# Side-chain swaps in a minibinder for OIG-1

The target is immunoglobulin domain-containing protein oig-1 from Caenorhabditis elegans.

Target sequence: KSSHIEDLDFTDHTNGSPKISRSSYFKQDFRLGYKLKLFCESSGNPRPQIVWYHRGVEVNPDHNRTIRFSIHGDTVSSHLEVDPTSIGDKGEYECVATNLKGSRVKKFLTDYQY

Starting binder: SRDRLYRAVREAKGGDAELARAIAREARRRIAKAKKPYISHRVVPFFLQQYLKRNPGASQEETQRARREYMRAVEEEWRRLQ

The predicted pose of the binder on its target:
């Protein structure tokens, strides 16, 4: 999926479907009790909306998890922060960017350090 | 079942019953293929795409509200199919 050069092609620009323009690296380990920060930025026309998932379940903000958005023209950026972290915060995370023309997913894998 | 999911889609889409039925049918197919922890991942991008087609000027807050209402109906449908 991520091996498709189409994600960077002229077709994506002309269609306006979501693209992931910047993000945290795929592997994002954390120290237990400290914070985990994930970043995802998407552009598109119309500007996409981002939803975060952890192991397939949508992430909802609470006292240990915050989600922030920043908007810049046709681009939206989002940070997911988990602080403090616990053992259950490891695993696969995803940001999914969606507009009326389609959706795009960026995946992250996290694990804790001791 | 179909009433709850259909109604959530129809409310979000502004009342077009035929389109709401088609969207609900596709959502039901995706729910049936999903394992529990992946239900939202399977259905939310599809719903958002359809919602934004009908509501292109929708704010983030409006979209999040519609998404949450839709997910309530989706979870009920998934539970019913168990």

All structures and binding outcomes here are predicted from modelled interfaces, not measured.

## S40L, Q60E and L81Q

The first parent sequence, the starting binder, has no reliable placement on the target, so its Ser40 (helix 3), Gln60 and Leu81 (helix 4) have no assignable contacts. Is this variant predicted to bind more strongly?

No, it appears to bind more weakly. It also lacks a settled position, so contacts cannot explain why. The swaps are dropped.

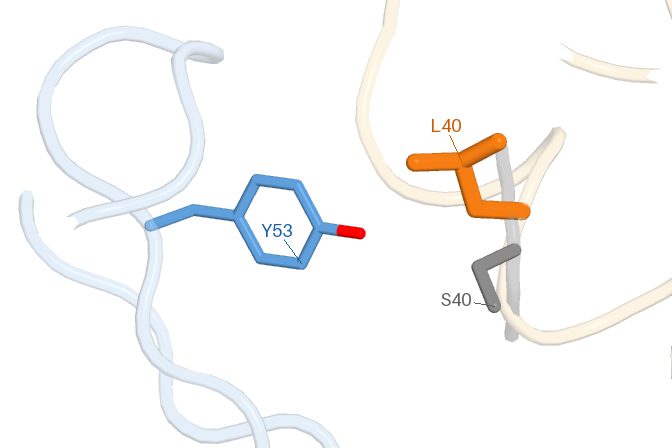
S40L near target Tyr53, with the old binder overlaid on the new pose: old side chain gray, new one orange, target blue. Each close-up shows one of several predicted models, with close polar atoms joined by dashes; only those that persist from model to model count as bonds in the text.

## E75R

Binder Glu75, in helix 4, has no assignable partner either. Is reversing its charge predicted to be favourable or unfavourable?

Neither; it looks neutral. Docking remains uncertain, and the parent sequence stays.

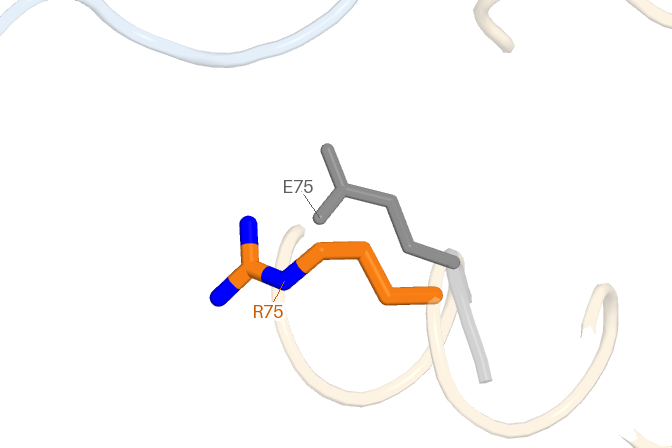
E75R in overlay, with no target residue near enough to draw.

## V44M, M71Q and E76A

Val44 lies in helix 3 of the still unplaced binder, and Met71 and Glu76 in helix 4. Is this variant's predicted binding better, worse or the same?

Better, and it becomes the parent sequence. A defined interface appears, with binder Met44 against target Tyr53, while Gln71 and Ala76 make no lasting contact. Methionine's longer, flexible chain may reach the ring more easily than valine, but these swaps share the credit.

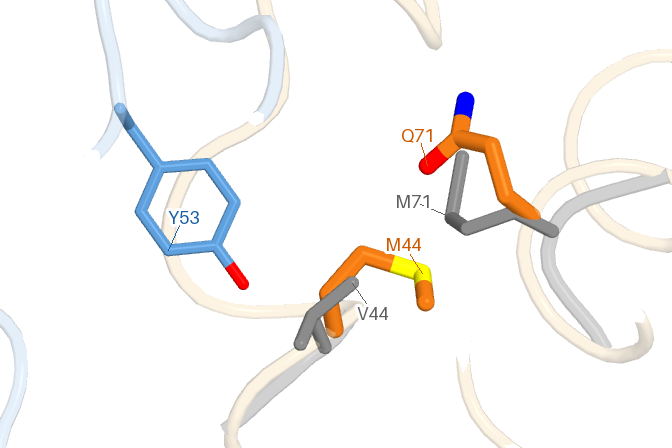
V44M and M71Q in overlay, with target Tyr53.

## L19R, Q49D and Q50L

In binder helix 3, Gln49 rests on target Leu100 and Gln50 grazes target Leu8. Leu19, in helix 2, has no regular partner. What's the verdict on these swaps?

Unfavourable, with weaker predicted binding, so they are dropped. The binder no longer docks reliably. A charged aspartate may suit the nonpolar Leu100 poorly, though the other swaps could also be responsible.

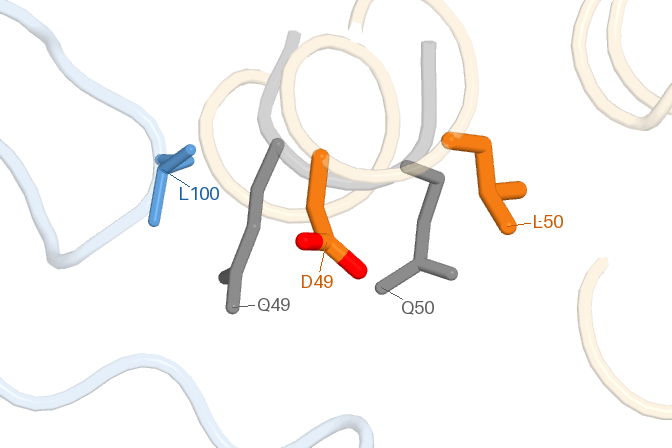
Q49D and Q50L in overlay, with target Leu100.

## M44V and T63A

Binder Met44 touches target Tyr53, while Thr63, in helix 4, lies against target Gln49 and hydrogen-bonds to it. Do these swaps tighten or loosen modelled binding?

Probably loosen it, and the parent sequence stays. The placement becomes uncertain. Valine has less reach and alanine has no hydroxyl, so either contact could suffer.

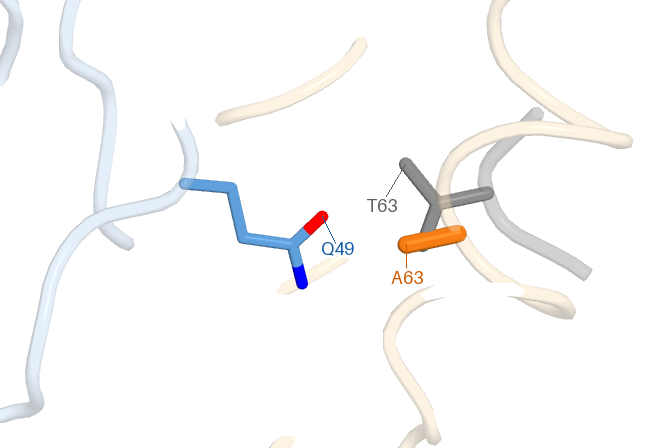
T63A beside target Gln49.

## Q50K and K53F

In binder helix 3, Gln50 brushes target Leu8 and Lys53 leans on target Leu100. True or false: these swaps would boost predicted affinity?

False; predicted affinity goes down, and neither is kept. No dependable arrangement emerges. Phenylalanine might seem a natural partner for leucine, but any benefit is hidden in this pair, and the cause is unresolved.

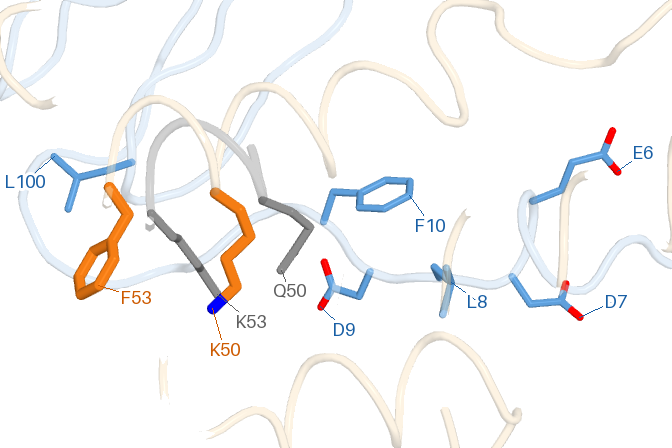
Q50K and K53F with target residues including Leu8, Phe10 and Leu100.

## L52A

Binder Leu52, in helix 3, covers target Thr98, Asn99 and Leu100. Is the L52A variant predicted to bind more strongly?

No, it appears to bind more weakly, so leucine stays. The variant finds no clear seat on the target. Trimming the side chain to a methyl group probably removes packing that supports this particular docking arrangement.

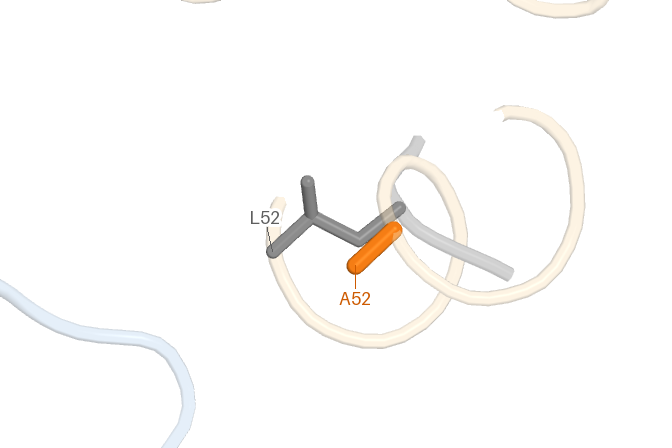
L52A in overlay, with no target residue within drawing range.

## R67K

Binder Arg67, in helix 4, lies on target Val51 and forms a salt bridge with target Glu58. Is R67K expected to be favourable or unfavourable for binding?

Unfavourable, and it is discarded. Docking becomes unreliable although the positive charge remains. This suggests that arginine's reach and broad guanidinium group matter here, beyond charge alone.

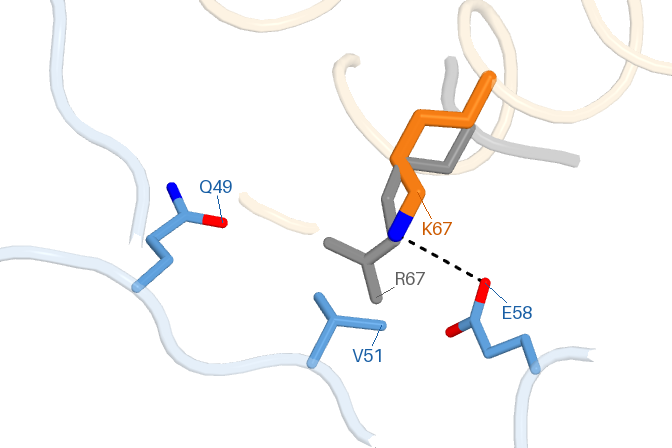
R67K with target Gln49, Val51 and Glu58.

## T63Q

Binder Thr63 meets target Gln49 through both packing and a hydrogen bond. Is T63Q predicted to bind better than, worse than or the same as the parent sequence?

Worse, so threonine is retained. The interface loses its definition. Glutamine can also hydrogen-bond, but it may be too long for this close approach.

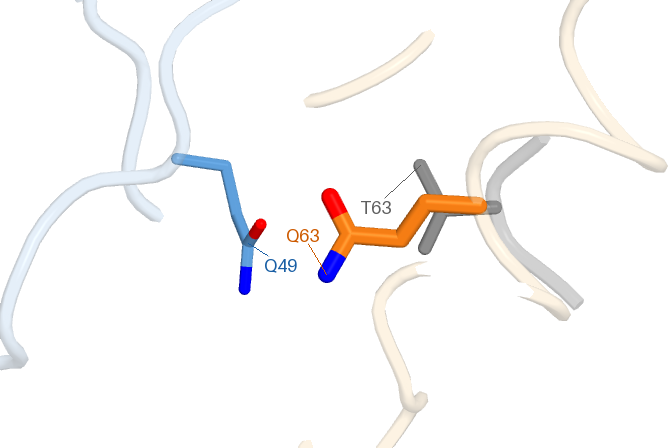
T63Q beside target Gln49.

## L52S

Binder Leu52 still spans target Thr98 to Leu100. What's the verdict on a small, polar serine there?

Neutral: predicted binding is about unchanged, and the parent sequence stays. The binder docks differently, with Ser52 making no persistent contact. Leucine therefore seems useful in the parent's arrangement but dispensable in another. The contacts do not explain why serine fares better than alanine.

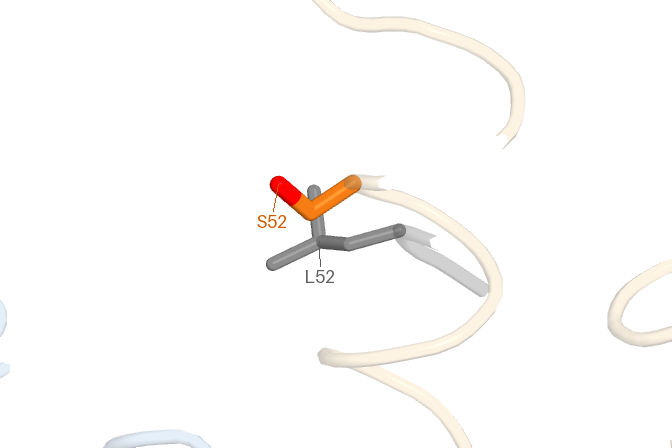
L52S in overlay, with no target residue close enough to show.

## S40L, M44V and Q60E

Binder Ser40 hydrogen-bonds to the backbone of target Gly56, Met44 rests on target Tyr53, and Gln60 skims target Phe69. Is modelled binding tightened or loosened by these swaps?

Greatly loosened, by the look of it, and the variant is dropped. It has no trustworthy placement. Losing serine's hydroxyl and methionine's reach could undermine neighbouring contacts together, although no swap can be singled out.

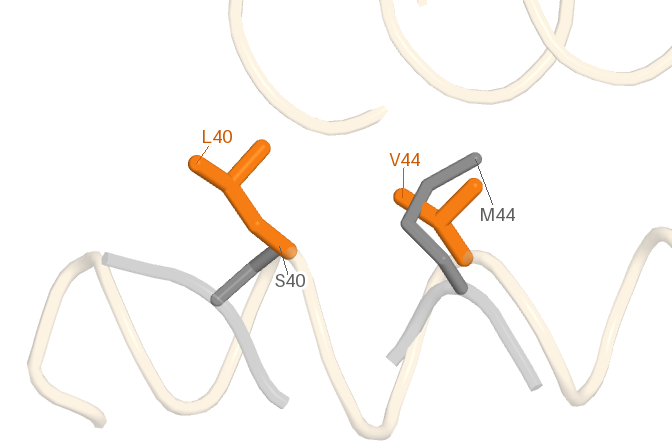
S40L and M44V in overlay, with no target residue near enough to draw.

## I39P

Binder Ile39 sits in the loop just before helix 3 and has no consistent target contact. True or false: I39P would boost predicted affinity?

True, predicted affinity rises greatly, giving a new parent sequence. Pro39 has no consistent contact either, but the binder shifts: its Met44 leaves target Tyr53, and its Arg42 approaches the like-charged target Lys107. Neither change explains a gain. Proline restricts the backbone, so it may hold the loop in a helpful shape.

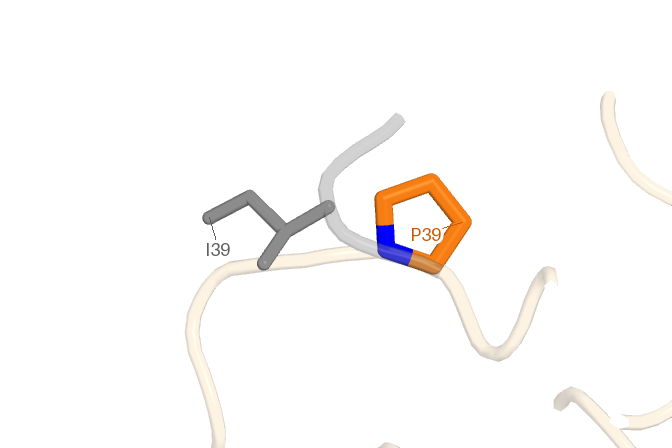
I39P in overlay, with no target residue within drawing range.

## S1R

Ser1, at the binder's amino terminus, has no stable target partner. Is the S1R variant predicted to bind more strongly?

No, it appears comparable and is not kept. Binder Arg1 touches target Asp9 and hydrogen-bonds to its backbone. Binder Arg42 gains a salt bridge to target Glu6, and both it and Pro45 meet target Leu8. However, binder Arg2 leaves target Phe10, which may offset the gains.

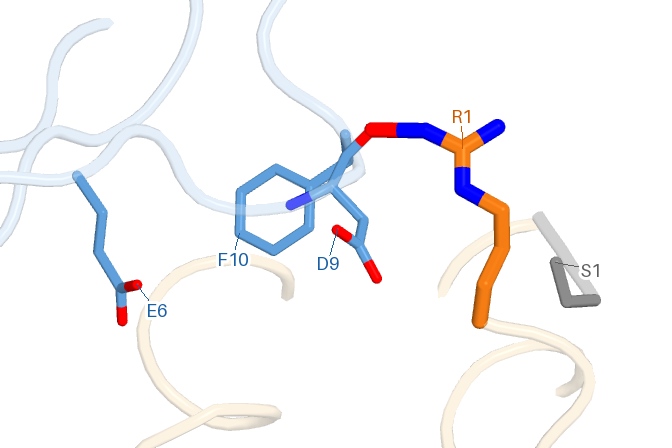
S1R with target Glu6, Asp9 and Phe10.

## T63S and E75R

In binder helix 4, Thr63 presses against and hydrogen-bonds to target Gln49, while Glu75 has no lasting contact. Is this pair of swaps predicted to be favourable or unfavourable?

Favourable, and both join the parent sequence. Ser63 keeps the hydrogen bond without the packing, and Arg75 finds no regular partner. The binder shifts, bringing its Leu19 onto target Asp7 and its Ala22 and Ile23 onto target Phe10. Binder Arg2 leaves Phe10, and Arg42 moves away from target Lys107.

A smaller hydroxyl side chain may permit this adjustment. E75R alone was neutral, but in an earlier, unplaced binder, so its contribution here remains open.

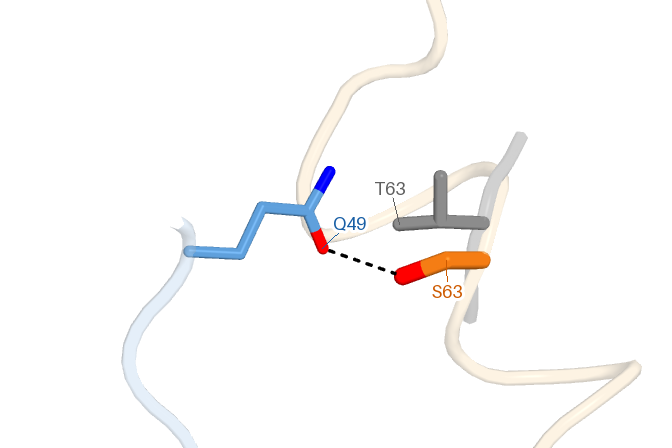
T63S beside target Gln49.

## Q60Y and Q71V

Binder Gln60 now nestles against target Gln49 and Phe69 and hydrogen-bonds to the backbone of target Ile50. Binder Gln71 bonds to the backbone of target Gly56. Is predicted binding better, worse or the same with these swaps?

Far worse, so both glutamines stay. The variant has no convincing docked position. Valine's side chain cannot hydrogen-bond and tyrosine is shaped very differently from glutamine, so both links to the target backbone are plausibly lost.

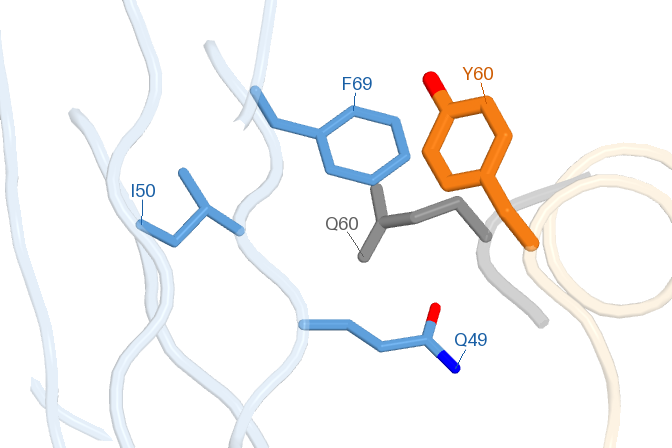
Q60Y with target Gln49, Ile50 and Phe69.

## A22V and A58S

Binder Ala22, in helix 2, touches target Phe10, and the backbone of loop residue Ala58 hydrogen-bonds to target Gln49. What's the verdict on enlarging both?

Unfavourable, with weaker predicted binding, and neither swap is kept. Ser58 preserves the backbone bond, but the binder shifts. Its Val22, Ile23 and Glu26 are off target Phe10, and Leu19 leaves target Asp7. Instead, binder Ser1 and Arg2 hydrogen-bond to Asp7, and Arg2 touches Phe10. Branched valine may crowd helix 2 off the ring, though A58S could contribute.

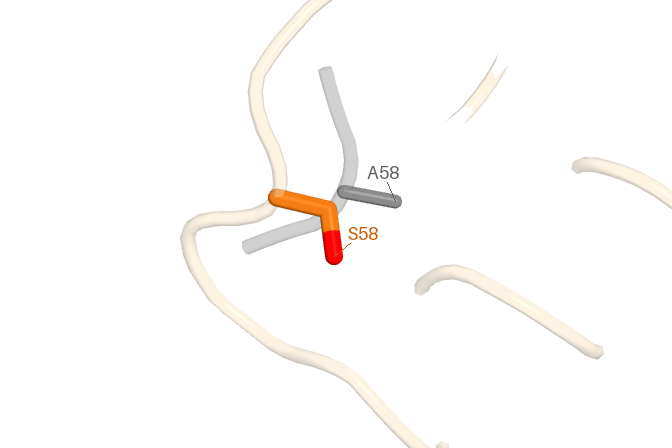
A58S, with no target residue close enough to show.

## Y38S, M44R and K53Y

Binder loop residue Tyr38 lies over target Gly56, Met44 is back against target Tyr53, and Lys53 rests on target Leu100. Do these swaps tighten or loosen modelled binding?

Loosen it, seemingly, so the parent sequence stays. Arg44 keeps the contact with target Tyr53, adding a hydrogen bond to the Gly56 backbone and a salt bridge to target Glu94. The binder's new Tyr53 still meets Leu100, but Ser38 loses contact.

As the binder shifts, its Ser1, Leu5 and Arg42 engage target Asp9, Phe10 and Glu6 respectively, while Leu19, Ala22 and Ile23 disengage. The lost packing may outweigh the new polar bonds.

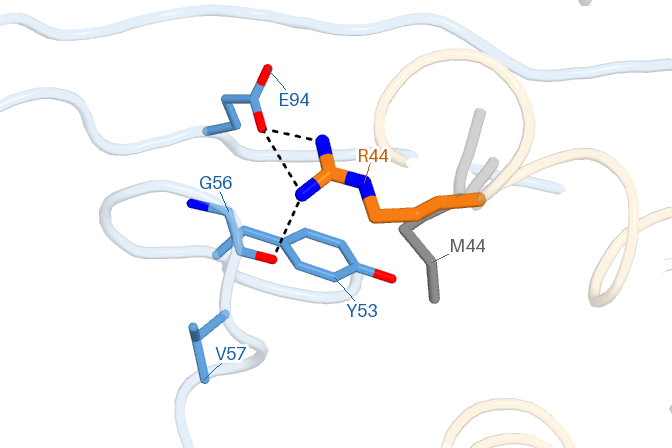
M44R with target Tyr53, Gly56, Val57 and Glu94.

## S40W and K53F

Binder Ser40 fits against target Tyr53 and Gly56 and hydrogen-bonds to target Glu94, while binder Lys53 contacts target Leu100. True or false: these aromatic swaps would boost predicted affinity?

False; predicted affinity falls sharply, and the variant is discarded. Trp40 has no stable partner, and Phe53 only grazes Leu100. Binder Leu19, Ala22 and Ile23 lose their contacts as the binder moves, bringing its Ser1 to target Lys1 and Ser2. Tryptophan is probably too bulky for serine's site, though K53F also appeared in an earlier variant with weaker predicted binding.

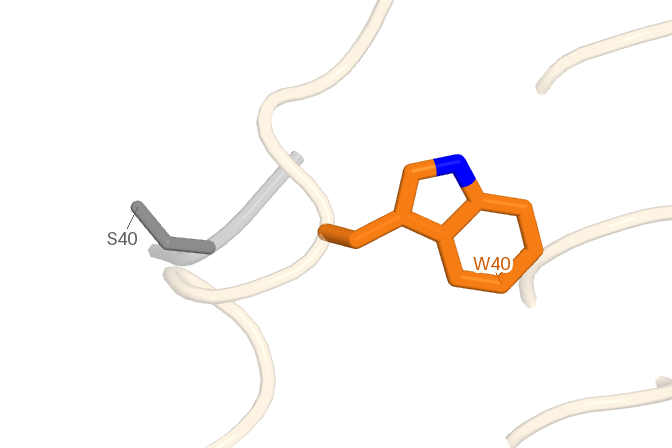
S40W in overlay, with no target residue near enough to draw.

## The resulting design

The best design carries I39P, V44M, T63S, M71Q, E75R and E76A. It is predicted to bind far better than the starting binder, with moderate confidence in the modelled interface.

Final binder: SRDRLYRAVREAKGGDAELARAIAREARRRIAKAKKPYPSHRVMPFFLQQYLKRNPGASQEESQRARREYQRAVRAEWRRLQ

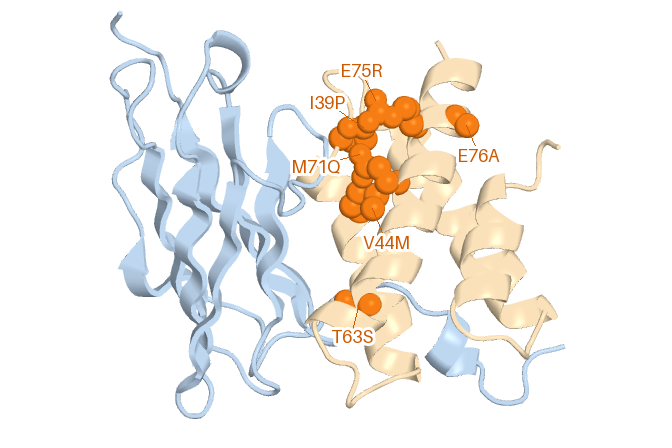
The final complex, with the target pale blue, the binder pale orange and side chains that differ from the start as orange spheres.

## What this target wants from a binder

The predictions favour contacts spread over three helices. In helix 2, binder Leu19 meets target Asp7, while small Ala22, Ile23 and Glu26 gather around target Phe10, whose backbone hydrogen-bonds to binder Arg30. Phe46 and Gln50, from helix 3, also touch Phe10.

Along helix 3, they favour a small hydroxyl side chain at 40 for target Glu94 and a flexible, nonpolar methionine at 44 for target Tyr53. Binder His41, Pro45, Leu48, Leu52 and Lys53 cover target Val105, Val96 and Thr98 to Leu100, and binder Gln49 hydrogen-bonds to target Asp12 and the Leu100 backbone. Proline at 39 helps greatly, apparently indirectly.

Helix 4 does best with polar groups of suitable length: glutamines at 60 and 71 for the target backbone, Gln64 for target Asn60, a short hydroxyl side chain at 63 for target Gln49, and arginine at 67 for target Val51 and Glu58.

The predictions disfavour alanine at binder position 52, glutamine at 63 and lysine at 67, each tested alone. Combined swaps also argue, less directly, against extra bulk at 22 or 40, aromatic rings at 53, and replacing the glutamines at 49, 50, 60 or 71. New salt bridges bring no predicted gain in the variants where existing packing is lost alongside them.